The target is Cytochrome C biogenesis protein from Bacillaceae.

Target sequence: MEFEFVKVEVLLPEEYIVELRNQLNDIGVLTVGDYDNVVSYSVVKGYWRPLEEANPFNGSKGEISFGTECKMEFKCLMSNIAEVKGLIKRVHPYEEPVINVLPMLS

Starting minibinder: GLTTEVPKLKNPFWGDLEGYIAALRRALRELDEEDEASFSPAERRRARQIRRQLERNLAFAERQAQ

Predicted starting complex, target first:
Amino acid sequence: MEFEFVKVEVLLPEEYIVELRNQLNDIGVLTVGDYDNVVSYSVVKGYWRPLEEANPFNGSKGEISFGTECKMEFKCLMSNIAEVKGLIKRVHPYEEPVINVLPMLS
Amino acid sequence: GLTTEVPKLKNPFWGDLEGYIAALRRALRELDEEDEASFSPAERRRARQIRRQLERNLAFAERQAQ
């Protein structure tokens, strides 16, 4: 089964949602029917643990952290994935942002 | 021409926040020191984008440090 569309999910701070939406819309990837700028987001809580040392005086692994971010979601053409990922990475404050791309049936 | 780049936070959620703030402040100083008279129109647009991005990242990082 081939998929024409994907769902993209990005974890990012809320301060970045509008800028990312604007830049994604500028390249034409957020159009659904008669609407553009089509995204949604939710507030999510999560855990993580850095596996590399963050402190030069400490040889131990980091502790599990807890925090809150936003999950921004939108649909786009599968053919746009490479361009969308590059744009997200340029806007996002993190070097390695969490970007999930999921195939869609519809 | 324009050589300033936008520092990124290494960890997807949190990292060395103090180091990140210092890098952002250093990048803003470097951008202020660039010879803007030598910029092409494309470089001027890019420099404005970089400044907005640096200021947004700095405001975010400083809020997280509170």

Nothing here is measured: the structures and binding outcomes are all computational predictions.

Round 1 makes N11V and R56N in the binder, and honestly, the prediction looks like a wash. Position 11 only grazes the target either way. N56 trades the salt bridge with target E19 for a backbone hydrogen bond with target Y16. Binder R52 picks up E19, which may compensate. The starting design remains the incumbent.

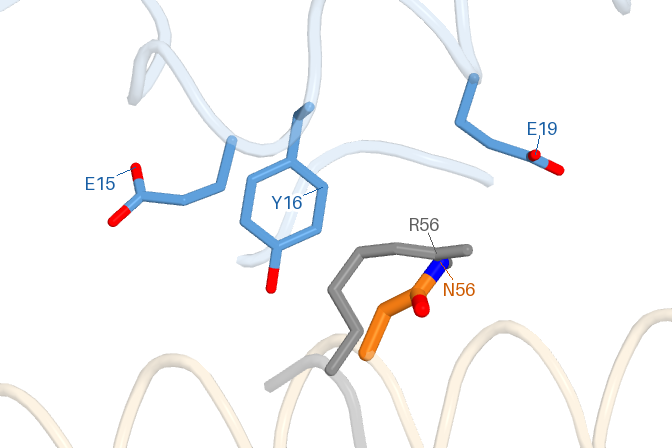
R56N beside target E15, Y16 and E19, with the old side chain gray, the new one orange and target residues blue. These views use one predicted model apiece and draw its polar contacts as dashes; the text goes by what most predictions agree on, which may be fewer bonds.

Round 2 tries L9M and F60W, and predicted affinity decreases. L9 pairs its backbone with target P93 and E95, while F60 rests against target P13, E15, Y16 and Y94. The variant cannot be placed reliably, so crowding by the larger tryptophan is only a guess.

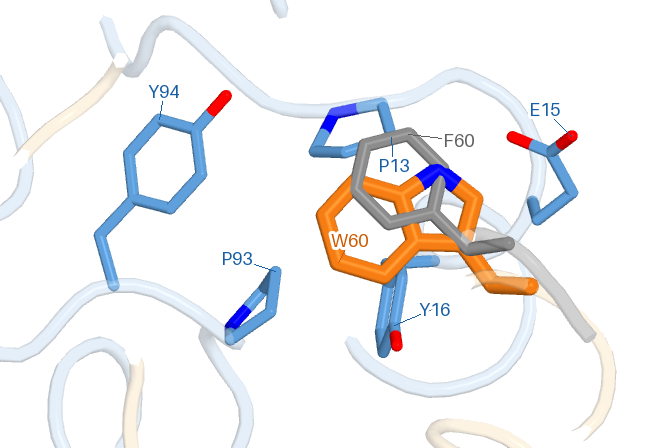
F60W with target P13, E15, Y16, P93 and Y94.

With F13N and R56V in round 3, the binder is expected to bind about as before. N13 gives up the ring's packing against target W48 and E69. V56 still touches target Y16, binder R52 again takes over target E19, and binder W14 gains target Y94, perhaps offsetting the losses. Neither substitution is kept.

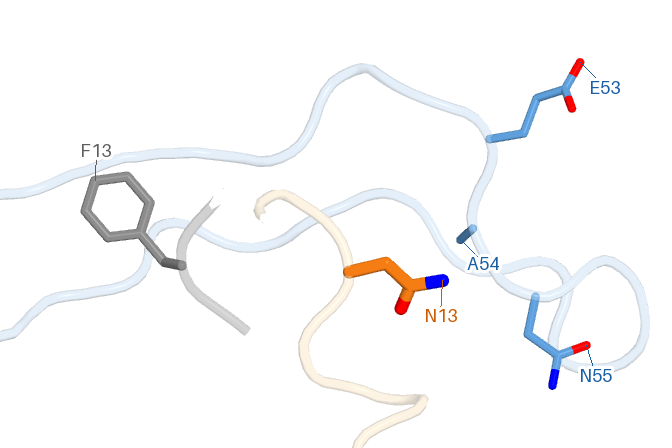
F13N near target E53, A54 and N55, with the old binder laid onto the new pose.

Round 4 brings N57I and F60Y, which computationally compare unfavorably with the incumbent. Isoleucine cannot reproduce the side-chain hydrogen bond from N57 to target Y16. That is a plausible cost, though there is no trustworthy model of the complex to check it against.

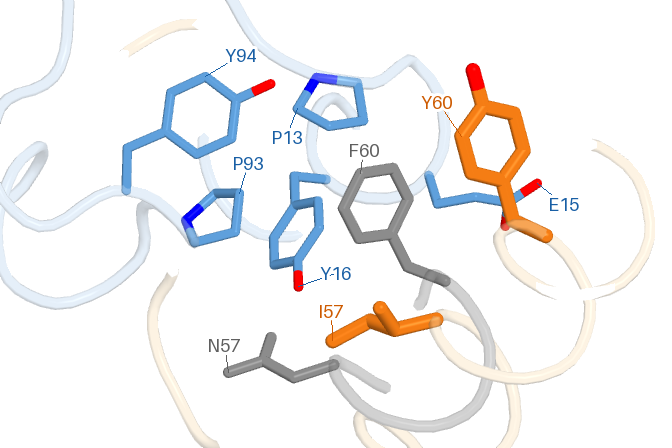
F60Y and N57I with target P13, E15, Y16, P93 and Y94.

Round 5 pairs F13I with F60Y, and the prediction is essentially a tie, so the incumbent stays. I13 retains target W48 but loses E69. Y60 still covers target P13, E15 and Y16, and hydrogen-bonds to Y94. Since tyrosine is tolerated here, N57I becomes the likelier problem in round 4.

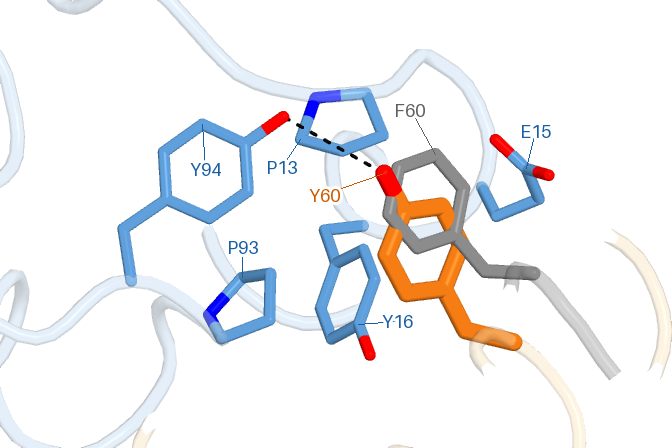
F60Y among target P13, E15, Y16, P93 and Y94.

After F60L and R63T in round 6, computed affinity drops. The substitutions remove an aromatic ring that packs broadly and an arginine that pairs with target E15. No dependable pose emerges, and the two effects cannot be separated.

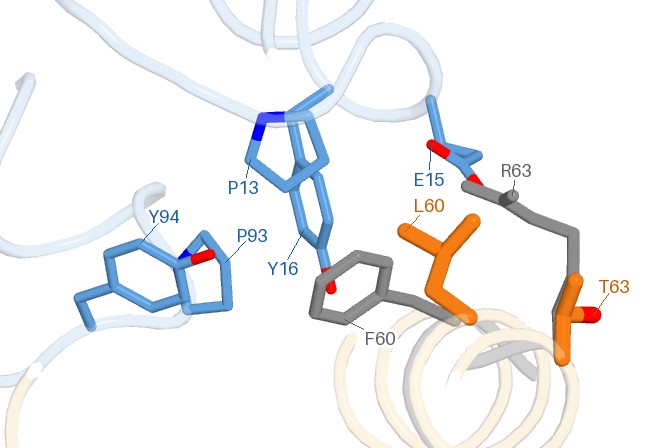
F60L and R63T with target P13, E15, Y16, P93 and Y94, the variant laid onto the earlier design's pose.

Round 7 introduces K10I and R56K, and the binder is predicted to bind less readily. K10 only brushes target E95, while R56 engages target Y16 and E19. The variant's placement is uncertain, and the old contacts don't explain much: lysine keeps the charge, and earlier variants manage without R56.

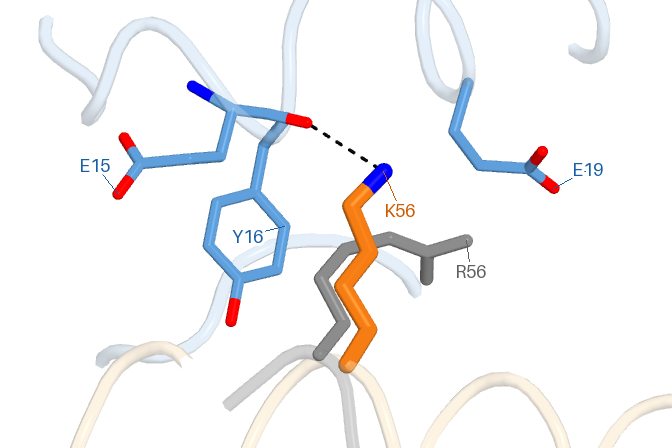
R56K beside target E15, Y16 and E19.

Round 8 carries Y20F and Q64R, and its modelled binding is far more favorable than the incumbent's. F20, like the tyrosine, just skims target P93. Q64 has no steady partner, whereas the longer, positive R64 forms a salt bridge with target E15. That is the visible gain, although Y20F could also contribute through the binder's own packing. Both substitutions go into the new incumbent.

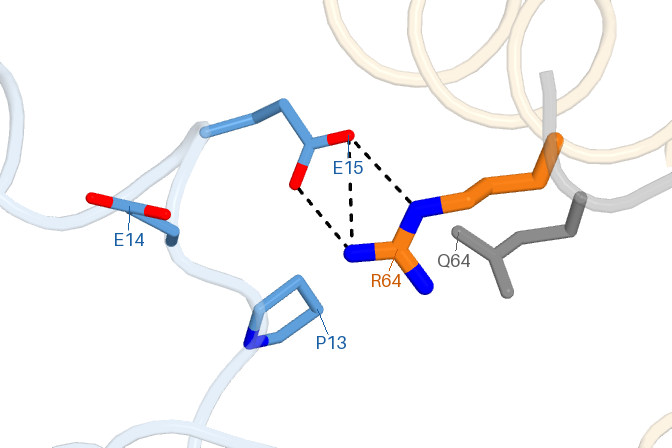
Q64R with target P13, E14 and E15.

Round 9 tests K8F and Q53Y, and frankly the prediction looks like a big step backward. K8 hydrogen-bonds to the backbone of target K89, R90 and H92, at a helix end where exposed carbonyls typically welcome a positive amine. Phenylalanine has no such donor. Q53's bond to the target R90 backbone is also at risk, and the variant finds no convincing pose.

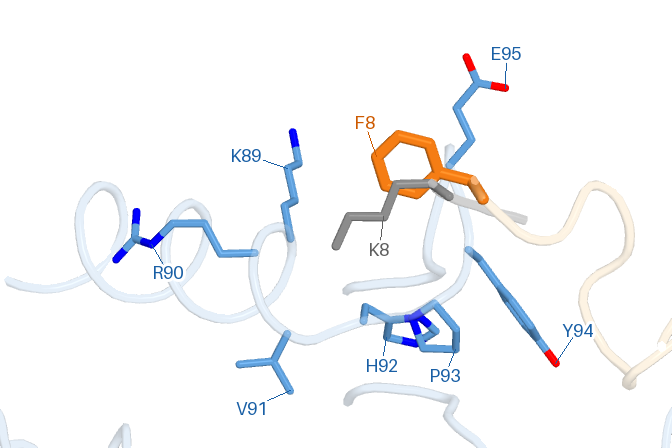
K8F alongside target K89 through E95.

Following P12M and N57Y in round 10, predicted affinity falls sharply. P12 lies against target Y94, and N57 hydrogen-bonds to target Y16. Losing proline may loosen the loop, and tyrosine may be too large at 57, but the complex is too uncertain to tell.

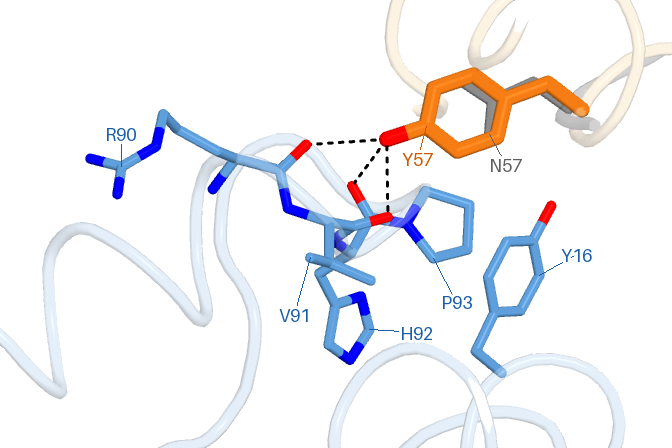
N57Y with target Y16 and R90 through P93.

Given K8M and L9M in round 11, the binder is expected to bind much less readily. M9 preserves the backbone bonds to target P93 and E95 and the contact with Y94. M8 still touches target P93 and E95, but loses Y94 and the hydrogen bonds to K89, R90 and H92. Methionine is roughly lysine's shape without the amine, so the missing amine is the likely cause.

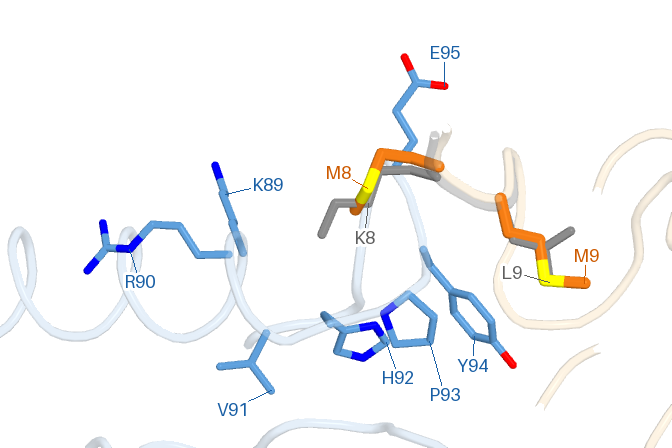
K8M and L9M alongside target K89 through E95.

Round 12 uses F20V and R56V, which compute as far less favorable than the incumbent. V56 keeps target Y16 while binder R52 takes over the salt bridge to target E19, much as in the neutral round 3. Suspicion therefore falls on V20. It loses only a faint contact with target P93, so the ring may matter more for supporting the binder's fold.

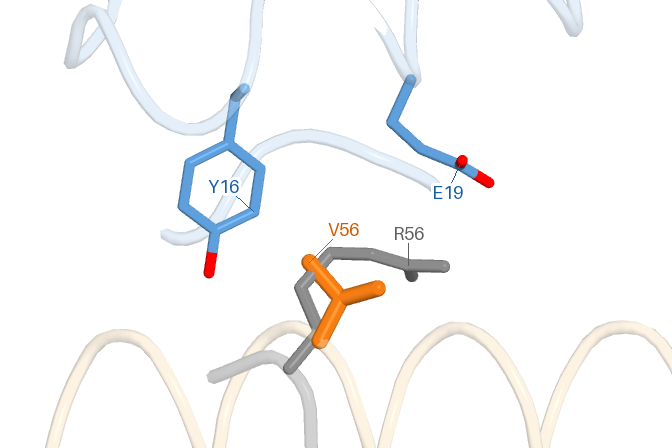
R56V beside target Y16 and E19.

Round 13 combines W14V and F60H, and the model shows a major setback. V14 retains target P50 and adds E53. H60 hydrogen-bonds to target E15 but no longer reaches P93, and binder R64 loses its salt bridge to that glutamate. The lost bridge and the reduced hydrophobic bulk could both contribute.

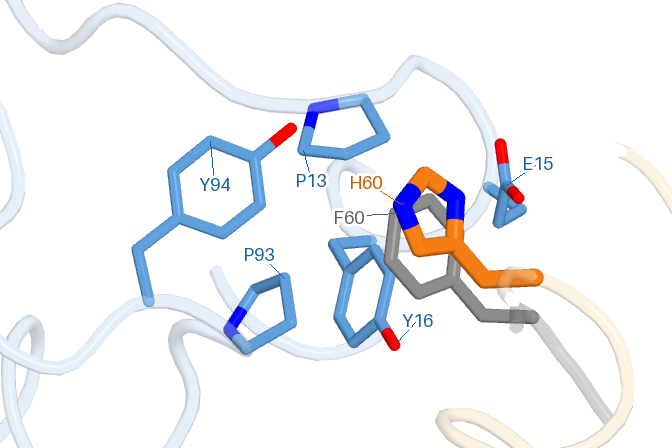
F60H with target P13, E15, Y16, P93 and Y94.

With Q53F and R64Y in round 14, computed affinity decreases steeply, and no reliable pose is found. Phenylalanine cannot make Q53's hydrogen bond to the target R90 backbone, and tyrosine cannot replace R64's charge at target E15. As in round 9, a ring at 53 might also fit poorly.

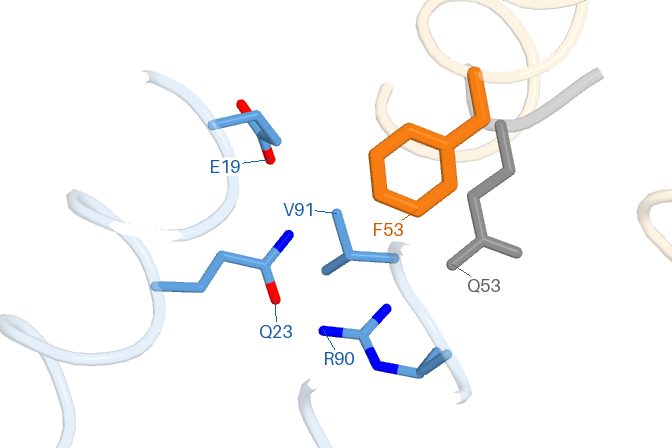
Q53F with target E19, Q23, R90 and V91.

Round 15 installs K10Y and F20H, and the binder is predicted to engage less readily. Y10 makes fuller contact with target E95 than the lysine does, while H20 loses the light touch on target P93. The contacts alone don't explain the decline, though it fits a preference for a large, mostly hydrophobic ring at 20.

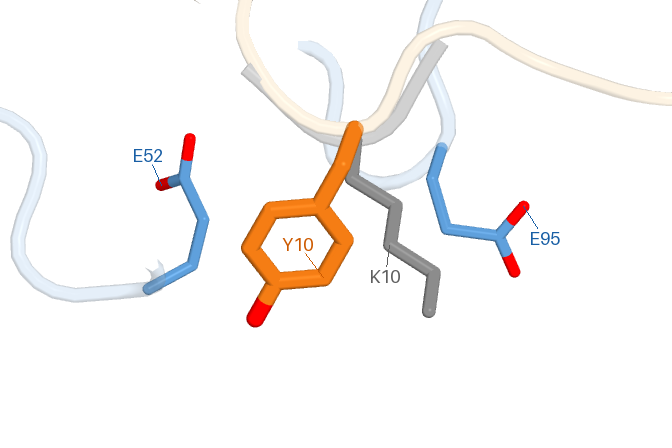
K10Y near target E52 and E95.

Round 16 has F60R and R63N, and its computed binding falls short of the incumbent's. R60 forms a salt bridge with target E19 but gives up P13 and P93, and N63 lets go of target E15. The pose shifts, bringing binder W14 onto target P13 and Y16 and taking binder R56 off that tyrosine. The new contacts apparently don't repay the lost packing.

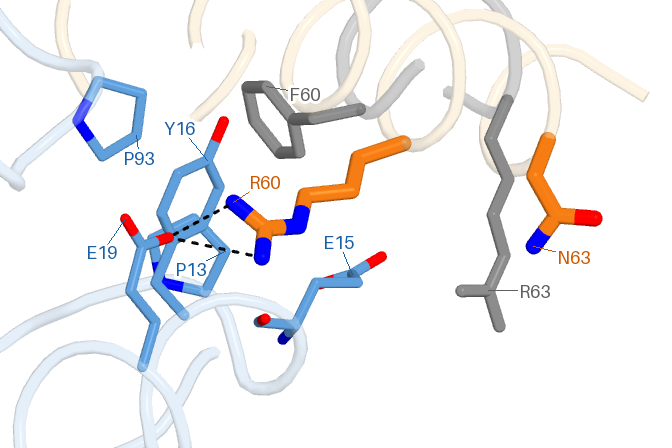
F60R and R63N with target P13, E15, Y16, E19 and P93.

Round 17 makes R56F and F60V, and honestly, the prediction looks like an improvement. F56 lies against target Y16 and E19 without the old salt bridge. The smaller V60 keeps target E15 and Y16 while releasing P13 and P93. Binder W14 moves from target P50 onto P13 and Y16, and binder F13 gains a backbone hydrogen bond to target Y94. Valine plausibly makes room for the tryptophan while keeping the patch nonpolar. The pair is carried forward.

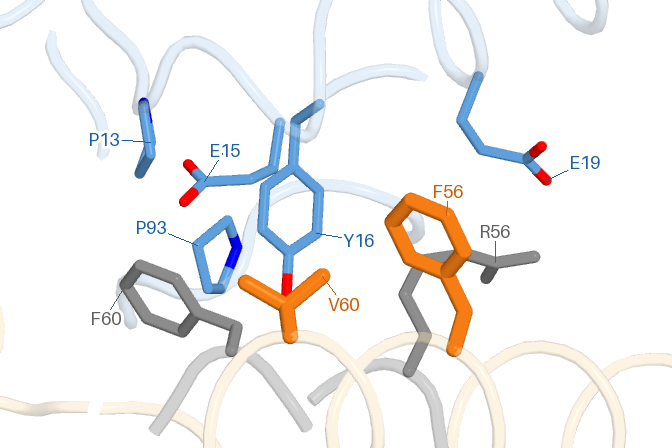
F60V and R56F with target P13, E15, Y16, E19 and P93.

After K8T and V60S in round 18, predicted affinity plunges, and the binder cannot be confidently placed. Threonine is probably too short to reach the target backbone that K8 holds, and serine offers little of valine's nonpolar surface to target E15 and Y16.

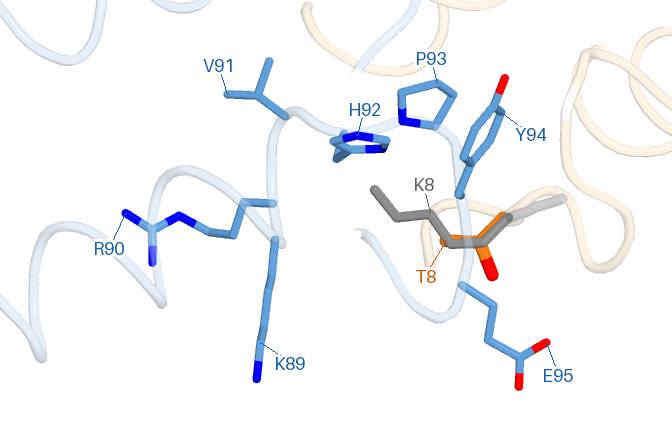
K8T alongside target K89 through E95.

Round 19 brings F13Q and Q53M, and the binder is expected to bind more readily. Q13 stays against target W48, drops G67 and E69, and hydrogen-bonds to the backbone of target F66. The backbone bond to target Y94 passes from binder position 13 to P12. M53 gives up a hydrogen bond to target V91 but still packs there, a reasonable match for a flexible nonpolar chain. Either substitution could drive the gain, and both are kept.

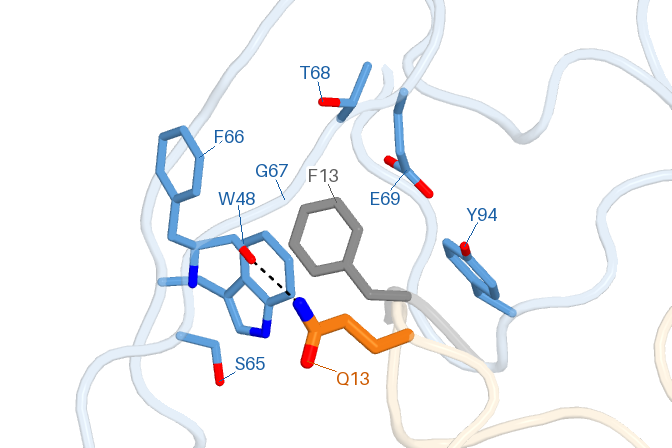
F13Q with target W48, S65 through E69, and Y94.

The best design overall carries F13Q, Y20F, Q53M, R56F, F60V and Q64R. It is predicted to bind far better than the start, with a confidently modelled interface.

Final sequence: GLTTEVPKLKNPQWGDLEGFIAALRRALRELDEEDEASFSPAERRRARQIRRMLEFNLAVAERRAQ

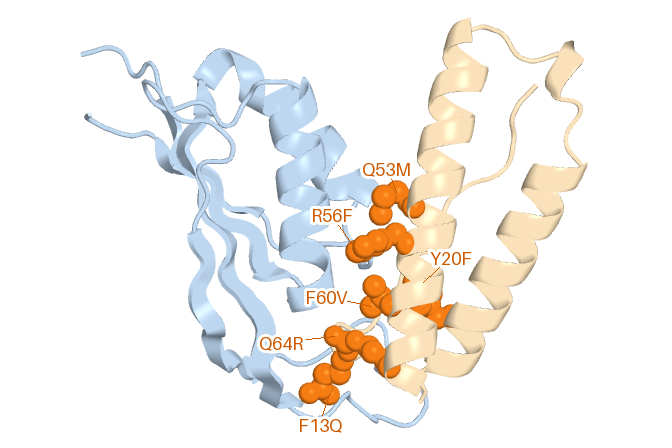
The final complex, target pale blue and binder pale orange, with side chains that differ from the start as orange spheres.

So what does this target want? In the binder's loop, the predictions favor lysine at 8, donating hydrogen bonds to the backbone of target K89, R90 and H92. Every variant replacing it fares far worse, though each also has a second substitution. Binder L9 supplies backbone pairing with target P93 and E95, and binder P12 sits against target W48 and Y94. Binder W14 spreads a large ring over target P13, Y16 and P93. Position 13 is more permissive, with glutamine offering both packing and a hydrogen bond.

On the binder's second helix, the predictions favor surrounding target Y16 with an aromatic at 56, a hydrogen-bonding asparagine at 57 and a compact hydrophobe at 60. Binder M53 covers target V91, while binder R52 and R64 pair with target E19 and E15, respectively. Phenylalanine at binder position 20 looks worth keeping despite its minimal contact.

The predictions argue against losing the amine at 8, replacing N57, putting a ring at 53, or making 20 smaller or more polar. Variants with histidine, arginine or serine at 60 also fare poorly. Because the substitutions come in pairs, these preferences are best supported in the combinations shown.